The target was a HEAT repeat domain-containing protein from Streptomyces, possibly a single domain of it, with this sequence: MESAWEELNGSHAGRRRDLCLDAVGDVLETGRLTASEAERAVERLIGIAVCDEDHWVRESALHAVCTASTHYALPYRVVEPLAVGVDAFEPLLLPYVLAILGCTHDQAALPAVERFLQHSSPDVRREAEEAVSELHWSRGSARPTAP

The starting binder was a 126-residue nanobody (VHH), numbered here straight along its chain: QVQLQESGGGLVQAGGSLRLSCAASGSIRRIDPGGWYRQAPGKEREFVAGINARGSTDYADSVKGRFTISRDNAKNTVYLQMNSLKPEDTAVYYCAVTTSFSMSFRVSDEDEYSYWGQGTQVTVSS

The predicted pose of the binder on its target:
């Protein structure tokens, strides 16, 4: 993990930087980090996804967060900047954002996700529908996410 | 376009192991999702294993507990570790991928994959 972060800070090429973020995503995929370590990595990745100018760097950051959302319970507060900034993401990036928001299983994400149910892109609509389904309260008394 | 290169097939005795690799190149950033299918002579192609965008895996009942799918996103490669091989596992093994991210993609749905490899032969002798 630390070597990927160090290489990222030294790289000037967007393509090199996106490979560093993919490496961070691979570490998250192992599920071997503590919850605290994973949350800190995710917060840093989200900052990159929201602020970086390079499309492929943003895509790799979002993919890494999406991977983390499968292996760690990410509370809505950690991913909230994606919901707040959702209108700034291109259609290619929106499926990642919608998936991440859906994986919180938190109703607070629903307003940001619902806006994309009528999006012109079929890929965006499909992911919005999946995210709404994951956020839906009517799944009985138990939440779908297990620790 | 996307090109898939399978490798790792061959001849092995029953009970042995092989590791298949599928490397993607061209206009694809990562394998997401990816799958393995197989076809024995005179039979229909069948699902073997798949891994979706979230890293969740699914397996055909006939290979559960013996085969493991994995991927390396940095190398655009998906792997199939095949242990405890049986003569019934003899087939041409195909790698399949798609170009679109989707969390709702069903890895066992053959029609969802956009690109297919040319196949690698696995032969298990008794």
């Amino acid at each position: 993990m630390e070597s990927a972060w160090e290489e990222l800070n030294g790289s000037h090429a967007g393509r090199r930087r996106d490979l560093c973020l993919d490496a961070v995503g691979d570490v998250l995929e192992t599920g071997r980090l503590t919850a605290s370590e994973a949350e800190r990595a995710v917060e840093r990745l989200i900052g990159i996804a929201v602020c970086d100018e390079d499309h492929w760097v943003r895509e790799s950051a979002l993919h890494a967060v999406c991977t983390a959302s499968t292996h760690y319970a990410l509370p809505y507060r950690v991913v909230e900047p994606l919901a707040v900034g959702v209108d700034a993401f291109e259609p290619l990036l929106l499926p990642y954002v919608l998936a991440i928001l859906g994986c919180t299983h938190d109703q607070a994400a629903l307003p940001a996700v619902e806006r994309f149910l009528q999006h012109s892109s079929p890929d965006v609509r499909r992911e919005a529908e999946e995210a709404v389904s994951e956020l839906h309260w009517s799944r009985g008394s138990a939440r779908p996410t297990a620790p | 376009q996307v090109q898939l290169q399978e490798s790792g097939g061959g001849l092995v005795q029953a009970g042995g192991s092989l590791r298949l690799s599928c490397a993607a190149s061209g206009s694809i950033r990562r394998i997401d999702p990816g799958g393995w299918y197989r076809q024995a002579p005179g039979k229909e192609r069948e699902f073997v294993a798949g891994i979706n965008a979230r890293g969740s895996t699914d397996y055909a009942d006939s290979v559960k507990g013996r085969f493991t799918i994995s991927r390396d996103n940095a190398k655009n490669t998906v792997y199939l570790q095949m242990n405890s091989l049986k003569p019934e596992d003899t087939a041409v093994y195909y790698c399949a991928v798609t170009t679109s991210f989707s969390m709702s993609f069903r890895v066992s749905d053959e029609d969802e994959y956009s690109y297919w490899g040319q196949g690698t032969q696995v032969t298990v002798s008794s």

The site was almost entirely helical. The target's Asp18, Asp22, Asp26, Glu29 and Glu59 formed an acidic stretch. Trp56, His63, Cys66, Pro95, Tyr96 and Ala99 offered aromatic and nonpolar surface, and Arg126, Glu127, Glu130 and Glu134 made up another charged region. The nanobody met this surface with its three CDR loops and part of its framework.

All structures and outcomes here are a model's computed view of the interface, and none was measured in a laboratory. Each trial mutated the template, meaning the best design up to that point, and was compared with it.

The first trial was S100G, in the binder's CDR3, where Ser100 had no steady contact with the target. The variant was a poorer predicted binder and was set aside. It could not be placed on the target with confidence, and no lost side-chain contact explained the result. Glycine allows a backbone more freedom, so it may have loosened the loop just ahead of the binder's Phe101.

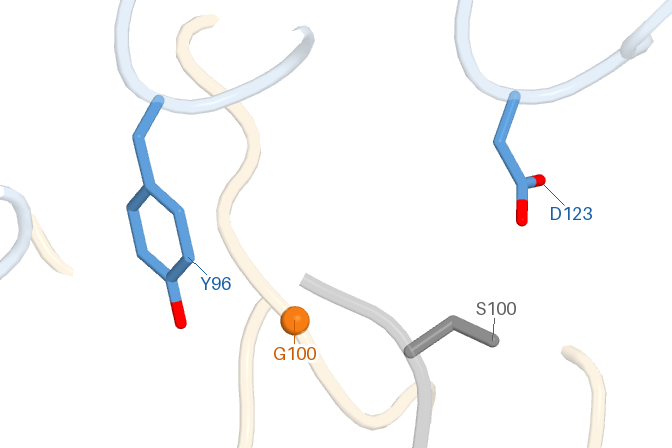
S100G near the target's Tyr96 and Asp123, with the old side chain gray, the new one orange and target residues blue. Only one of the repeated predictions is pictured each time, with dashes for its possible hydrogen bonds; a bond that most other predictions lack is treated as absent in the text.

Next came R54Y+M103R. In CDR2, Arg54 formed a salt bridge with the target's Glu134 and used its backbone to hydrogen-bond to Thr70. In CDR3, Met103 lay against the target's Cys66, Ala99 and Glu127, with a backbone hydrogen bond to the last. Together the mutations gave a poorer predicted binder, with no reliable pose. Tyrosine could not keep the salt bridge, and arginine may have been too long and charged for a partly nonpolar spot, but either could have been responsible.

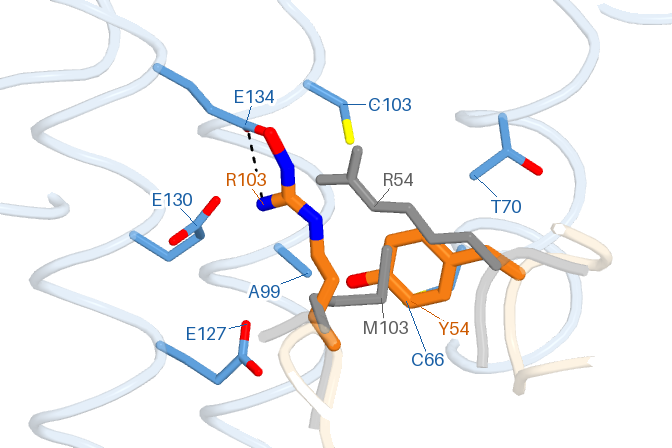
R54Y+M103R with the target's Cys66, Thr70, Ala99, Glu127 and Glu134.

Trial 3 tested R30Q in CDR1. Arg30 formed salt bridges with the target's Asp22 and Glu59, rested on His63 and hydrogen-bonded to Tyr96. With glutamine there, the nanobody was a poorer predicted binder, and its position on the target was uncertain. Glutamine can donate hydrogen bonds but is shorter and neutral, so the likely loss was a positive charge reaching between the target's carboxylates.

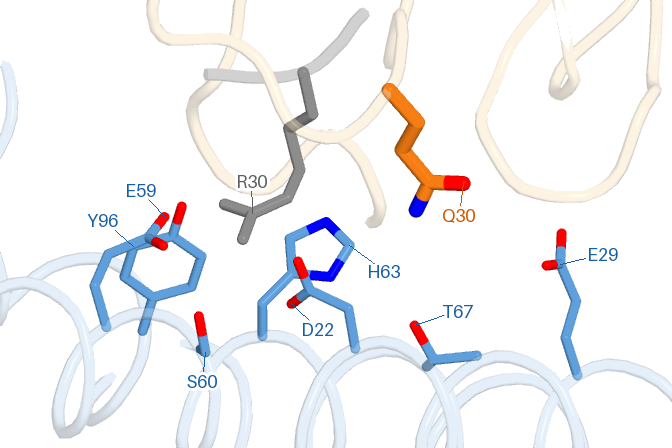
R30Q among the target's Asp22, Glu59, Ser60, His63 and Tyr96.

F101Y added a hydroxyl to the CDR3 ring that sat against the target's Pro95 and Tyr96. Predicted binding was about the same, and the template kept its phenylalanine. No dependable pose emerged, so the hydroxyl's contacts were unknown. Keeping the aromatic ring plausibly preserved the packing, with nothing evident gained from the extra polar group.

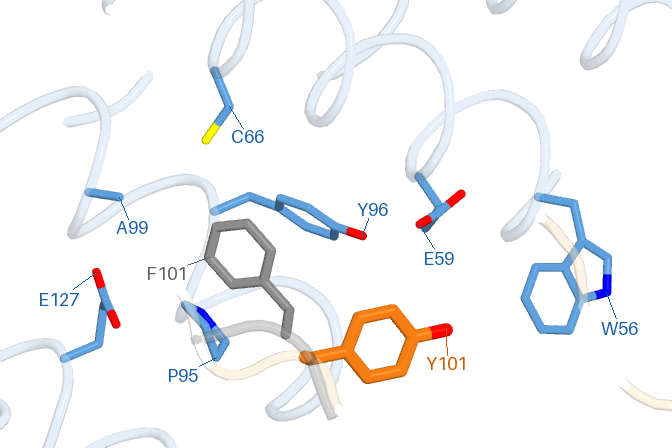
F101Y beside the target's Cys66, Pro95, Tyr96 and Ala99.

Trial 5, R30T, put a short, branched side chain in place of the arginine that reached the target's Asp22, Glu59, His63 and Tyr96. The result was a poorer predicted binder that had no well-defined placement. Threonine, like glutamine, cannot form salt bridges, which supported the inference that this position needed charge and reach.

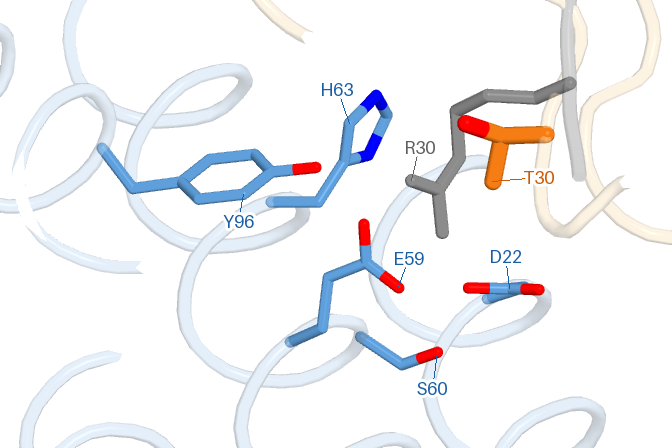
R30T with the target's Asp22, Glu59, His63 and Tyr96.

R29D+S104R altered CDR1 and CDR3 together. Arg29 paired with the target's Asp18 and Glu59, lay on Trp56 and hydrogen-bonded to Ser60, while Ser104 touched the target's Arg126 and Glu130. This variant was a poorer predicted binder, and its pose was unresolved. Aspartate would have faced acidic residues with a negative charge of its own, and the new arginine might have crowded or repelled the target's Arg126. The trial could not separate these effects.

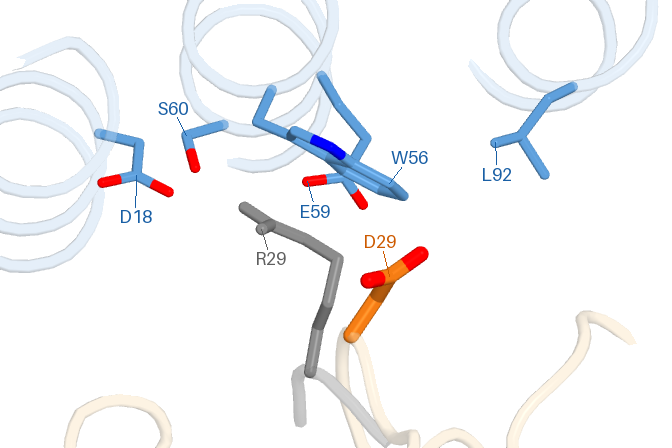
R29D, with the variant laid onto the earlier design's pose, near the target's Asp18, Trp56, Glu59 and Ser60.

In trial 7, S100V+E112R changed two CDR3 residues, neither of which touched the target consistently. The variant was a far better predicted binder and became the template. Val100 still had no steady contact, and Arg112 lay close to the target's Arg126, a pairing of like charges. Elsewhere, the framework's Asp72 was no longer close to the target's Asp26.

These contacts did little to explain so large a gain. Valine restricts the backbone and may have steadied CDR3, which would fit the earlier result with glycine. Exchanging glutamate for arginine also made the binder more positive toward a largely acidic site. Neither mutation was made alone, so the credit belonged to the pair.

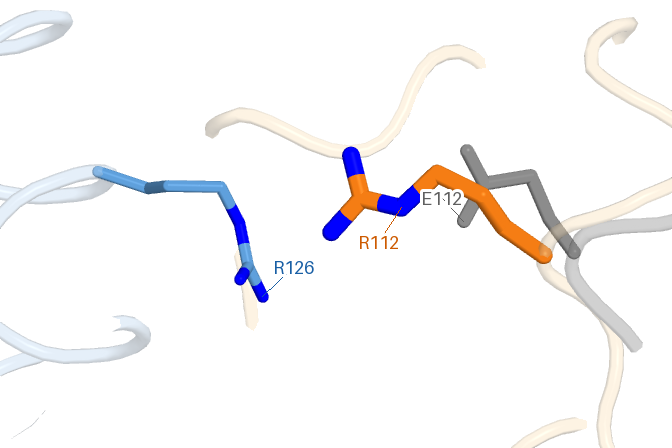
E112R beside the target's Arg126.

T57S removed a methyl group from a CDR2 residue that had no regular partner on the target. It was neither a better nor a poorer predicted binder, and Thr57 stayed. Serine made no steady contact either, so this conservative change probably left the interface undisturbed.

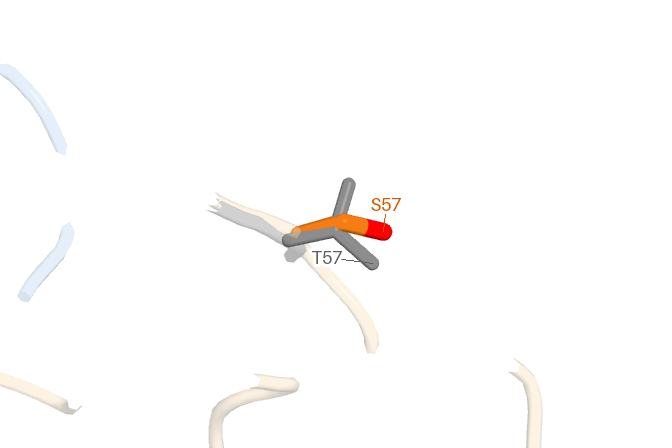
T57S, with no target residue near enough to be drawn.

Trial 9 was I51Q, at another CDR2 residue with no lasting target contact. The mutation produced a poorer predicted binder and was dropped. Gln51 did not engage the target, while the binder's Ser104 shifted its packing from the target's Arg126 to Glu130. This isoleucine usually points into a nanobody's core, so a polar replacement may have weakened the support beneath CDR2.

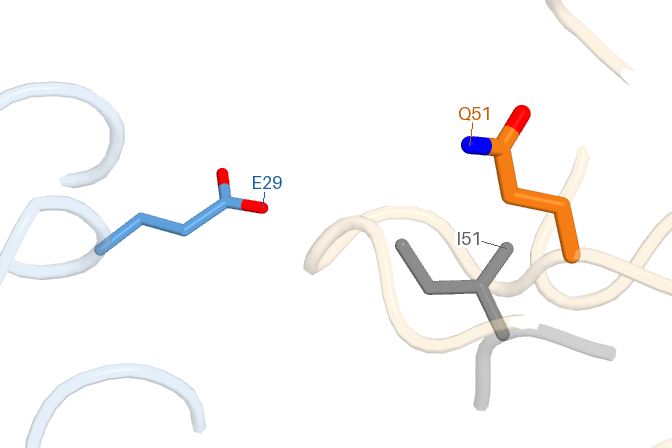
I51Q with the target's Glu29.

G55L+S102G followed. Gly55 in CDR2 made no steady contact, and Ser102 in CDR3 hydrogen-bonded to the target's Glu127. The double mutant was a far poorer predicted binder, with no trustworthy pose. Leucine might have strained a turn that relied on glycine, while the new glycine removed a hydroxyl and could have slackened CDR3. Which mattered more remained unknown.

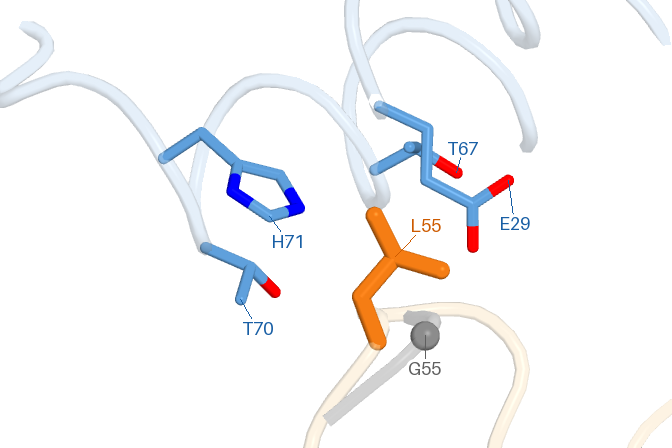
G55L, with the variant laid onto the earlier design's pose, near the target's Glu29, Thr67, Thr70 and His71.

Trial 11 made F101E. In this template, Phe101 nestled against the target's Cys66, Pro95, Tyr96 and Ala99. Glutamate made the nanobody a far poorer predicted binder, and no clear binding position was found. Burying a carboxylate against nonpolar surface is costly, especially on an acidic target. Given that tyrosine had been tolerated earlier, the patch seemed to favor an uncharged aromatic ring.

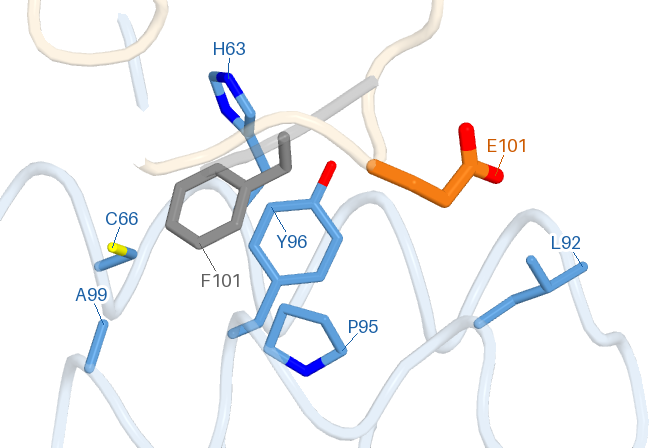
F101E among the target's Cys66, Pro95, Tyr96 and Ala99.

R112K exchanged one basic side chain for another at the CDR3 position whose only target neighbor was Arg126. A far poorer predicted binder resulted, without a settled pose, so Arg112 was retained. Positive charge alone was evidently not enough, and the contacts did not show why. Arginine's flat guanidinium group can stack on another arginine or make several hydrogen bonds within its own loop, and lysine may have been unable to fill such a role.

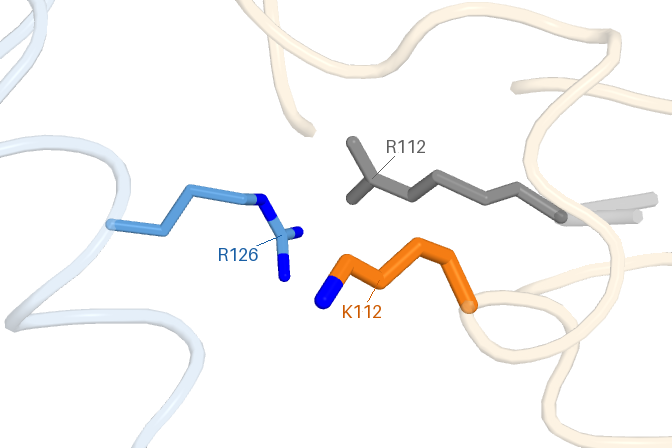
R112K next to the target's Arg126.

Trial 13 combined R30A+S56D. Arg30 still bridged the target's Asp22 and Glu59 and contacted His63 and Tyr96, whereas Ser56 in CDR2 had no steady partner. The combination was a far poorer predicted binder and could not be positioned reliably. Losing the salt bridges was a likely cause, in line with the glutamine and threonine variants, although the added negative charge at 56 may also have contributed.

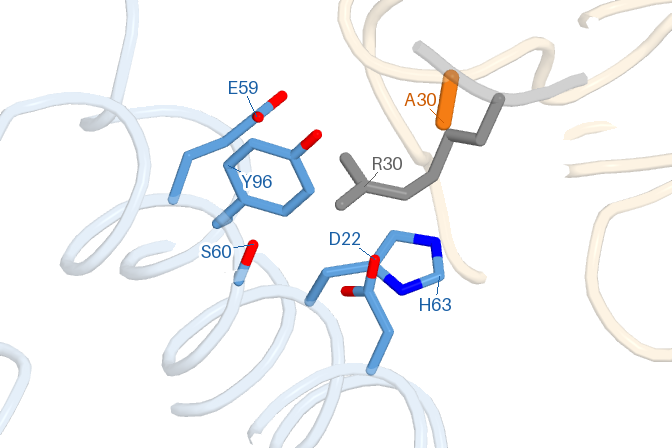
R30A with the target's Asp22, Glu59, His63 and Tyr96.

D32N replaced a carboxylate with an amide in CDR1, where Asp32 hydrogen-bonded to the target's His63. This gave a better predicted binder, which took over as the template. Asn32 only grazed the target's His63 and Tyr96. Elsewhere, the binder's Arg29 gained packing against the target's Glu59, as did Arg71 against Glu29. The binder's Asp72 came near the target's Asp26 again, and Ser104 lost touch with the target's Arg126. Shedding a negative charge near the acidic stretch was probably worth more than the hydrogen bond.

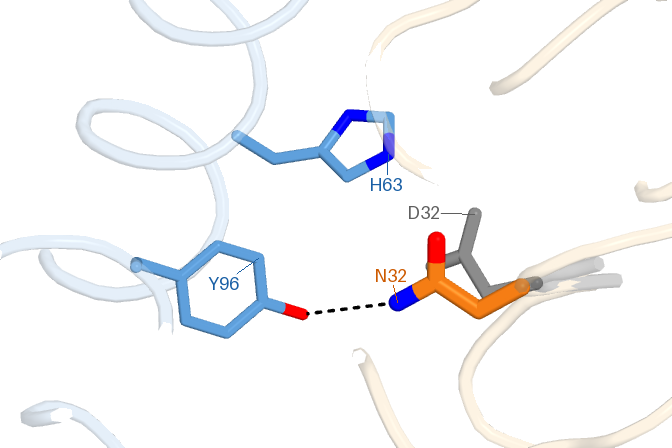
D32N beside the target's His63 and Tyr96.

Trial 15 was R29Y+F101T. Arg29, though near the target's Arg16, held salt bridges to Asp18 and Glu59, packed against Trp56 and Glu59, and hydrogen-bonded to Ser60 and the Trp56 backbone. Phe101 covered the target's Cys66, Pro95, Tyr96 and Ala99. The variant was a far poorer predicted binder whose placement remained in doubt. Tyrosine lacked the charge for salt bridges and threonine was probably too small to cover the patch, so either loss or both could have accounted for it.

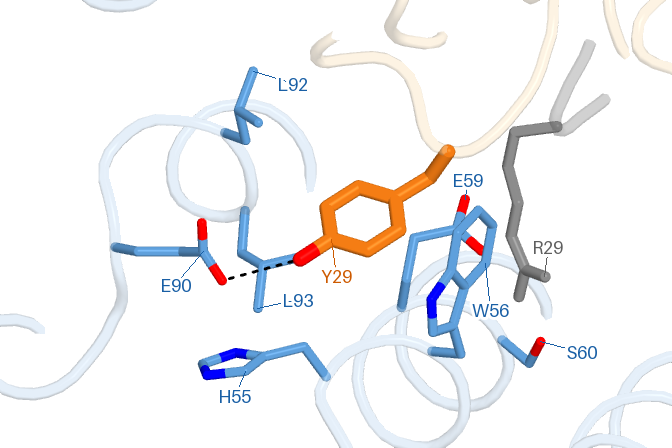
R29Y near the target's Trp56, Glu59 and Ser60.

M103T shortened a CDR3 side chain. In this template, the only steady contact of Met103 was a backbone hydrogen bond to the target's Glu127. The threonine variant was a better predicted binder and was carried forward. Thr103 kept that bond, added a side-chain hydrogen bond to Glu127 and packed against it.

Neighboring contacts also rearranged. The binder's Phe101 gained packing on the target's Glu127 and a backbone hydrogen bond to Arg126, while Ser102 lost its bond to Glu127. The binder's Arg54 gave up the target's Ser69 and Cys103 for a hydrogen bond to the Ala99 backbone. A compact hydroxyl-bearing residue probably fitted beside this glutamate better than a long, flexible one.

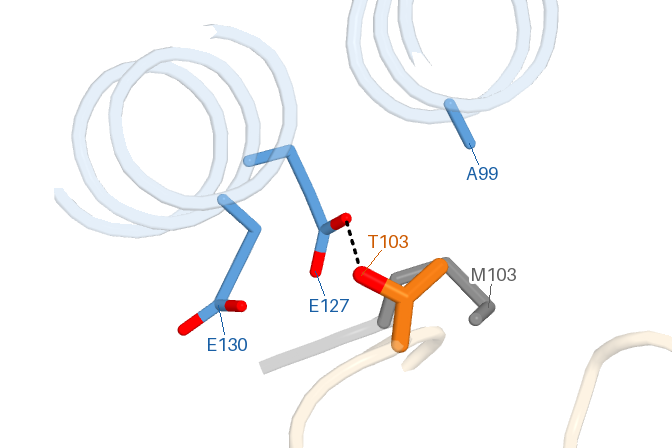
M103T with the target's Ala99, Glu127 and Glu130.

The best design overall carried D32N+S100V+M103T+E112R. It was a far better predicted binder than the starting nanobody, and its interface was modelled with confidence.

Its sequence was: QVQLQESGGGLVQAGGSLRLSCAASGSIRRINPGGWYRQAPGKEREFVAGINARGSTDYADSVKGRFTISRDNAKNTVYLQMNSLKPEDTAVYYCAVTTVFSTSFRVSDEDRYSYWGQGTQVTVSS

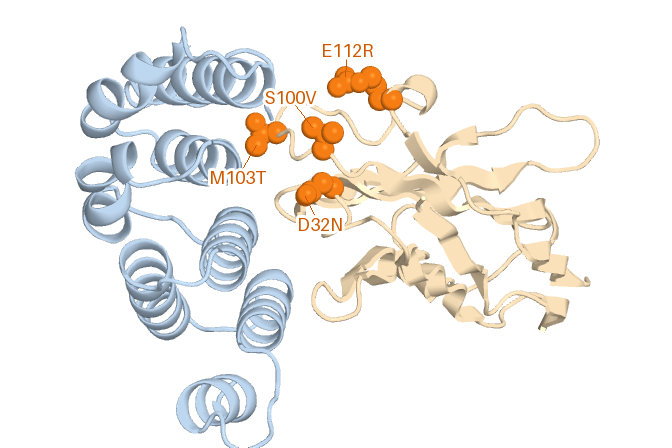
The whole final complex, with the target pale blue, the binder pale orange and side chains that differ from the start as orange spheres.

The predictions favored a binder that met the acidic stretch with long, positive side chains: Arg29 for the target's Asp18 and Glu59, and Arg30 for Asp22 and Glu59. The evidence was firmer at 30, since 29 was never mutated alone. They also favored an aromatic ring at binder position 101 over the target's Cys66, Pro95, Tyr96 and Ala99, threonine at 103 to hydrogen-bond with the target's Glu127, and neutral asparagine at 32.

In the final model, the binder's Arg54 paired with the target's Glu134, and Ser102 hydrogen-bonded to the target's Arg126. The framework contributed too, with Arg71, Asn73 and Ala74 lying along the target's Asp22, Asp26 and Glu29, though these three were never varied. Val100 and Arg112 were favored as a pair and Ile51 was worth keeping, even without obviously favorable target contacts. The predictions argued against removing the CDR1 arginines, placing acidic side chains at 32 or 101, introducing glycine at 100, and treating lysine as a substitute for Arg112.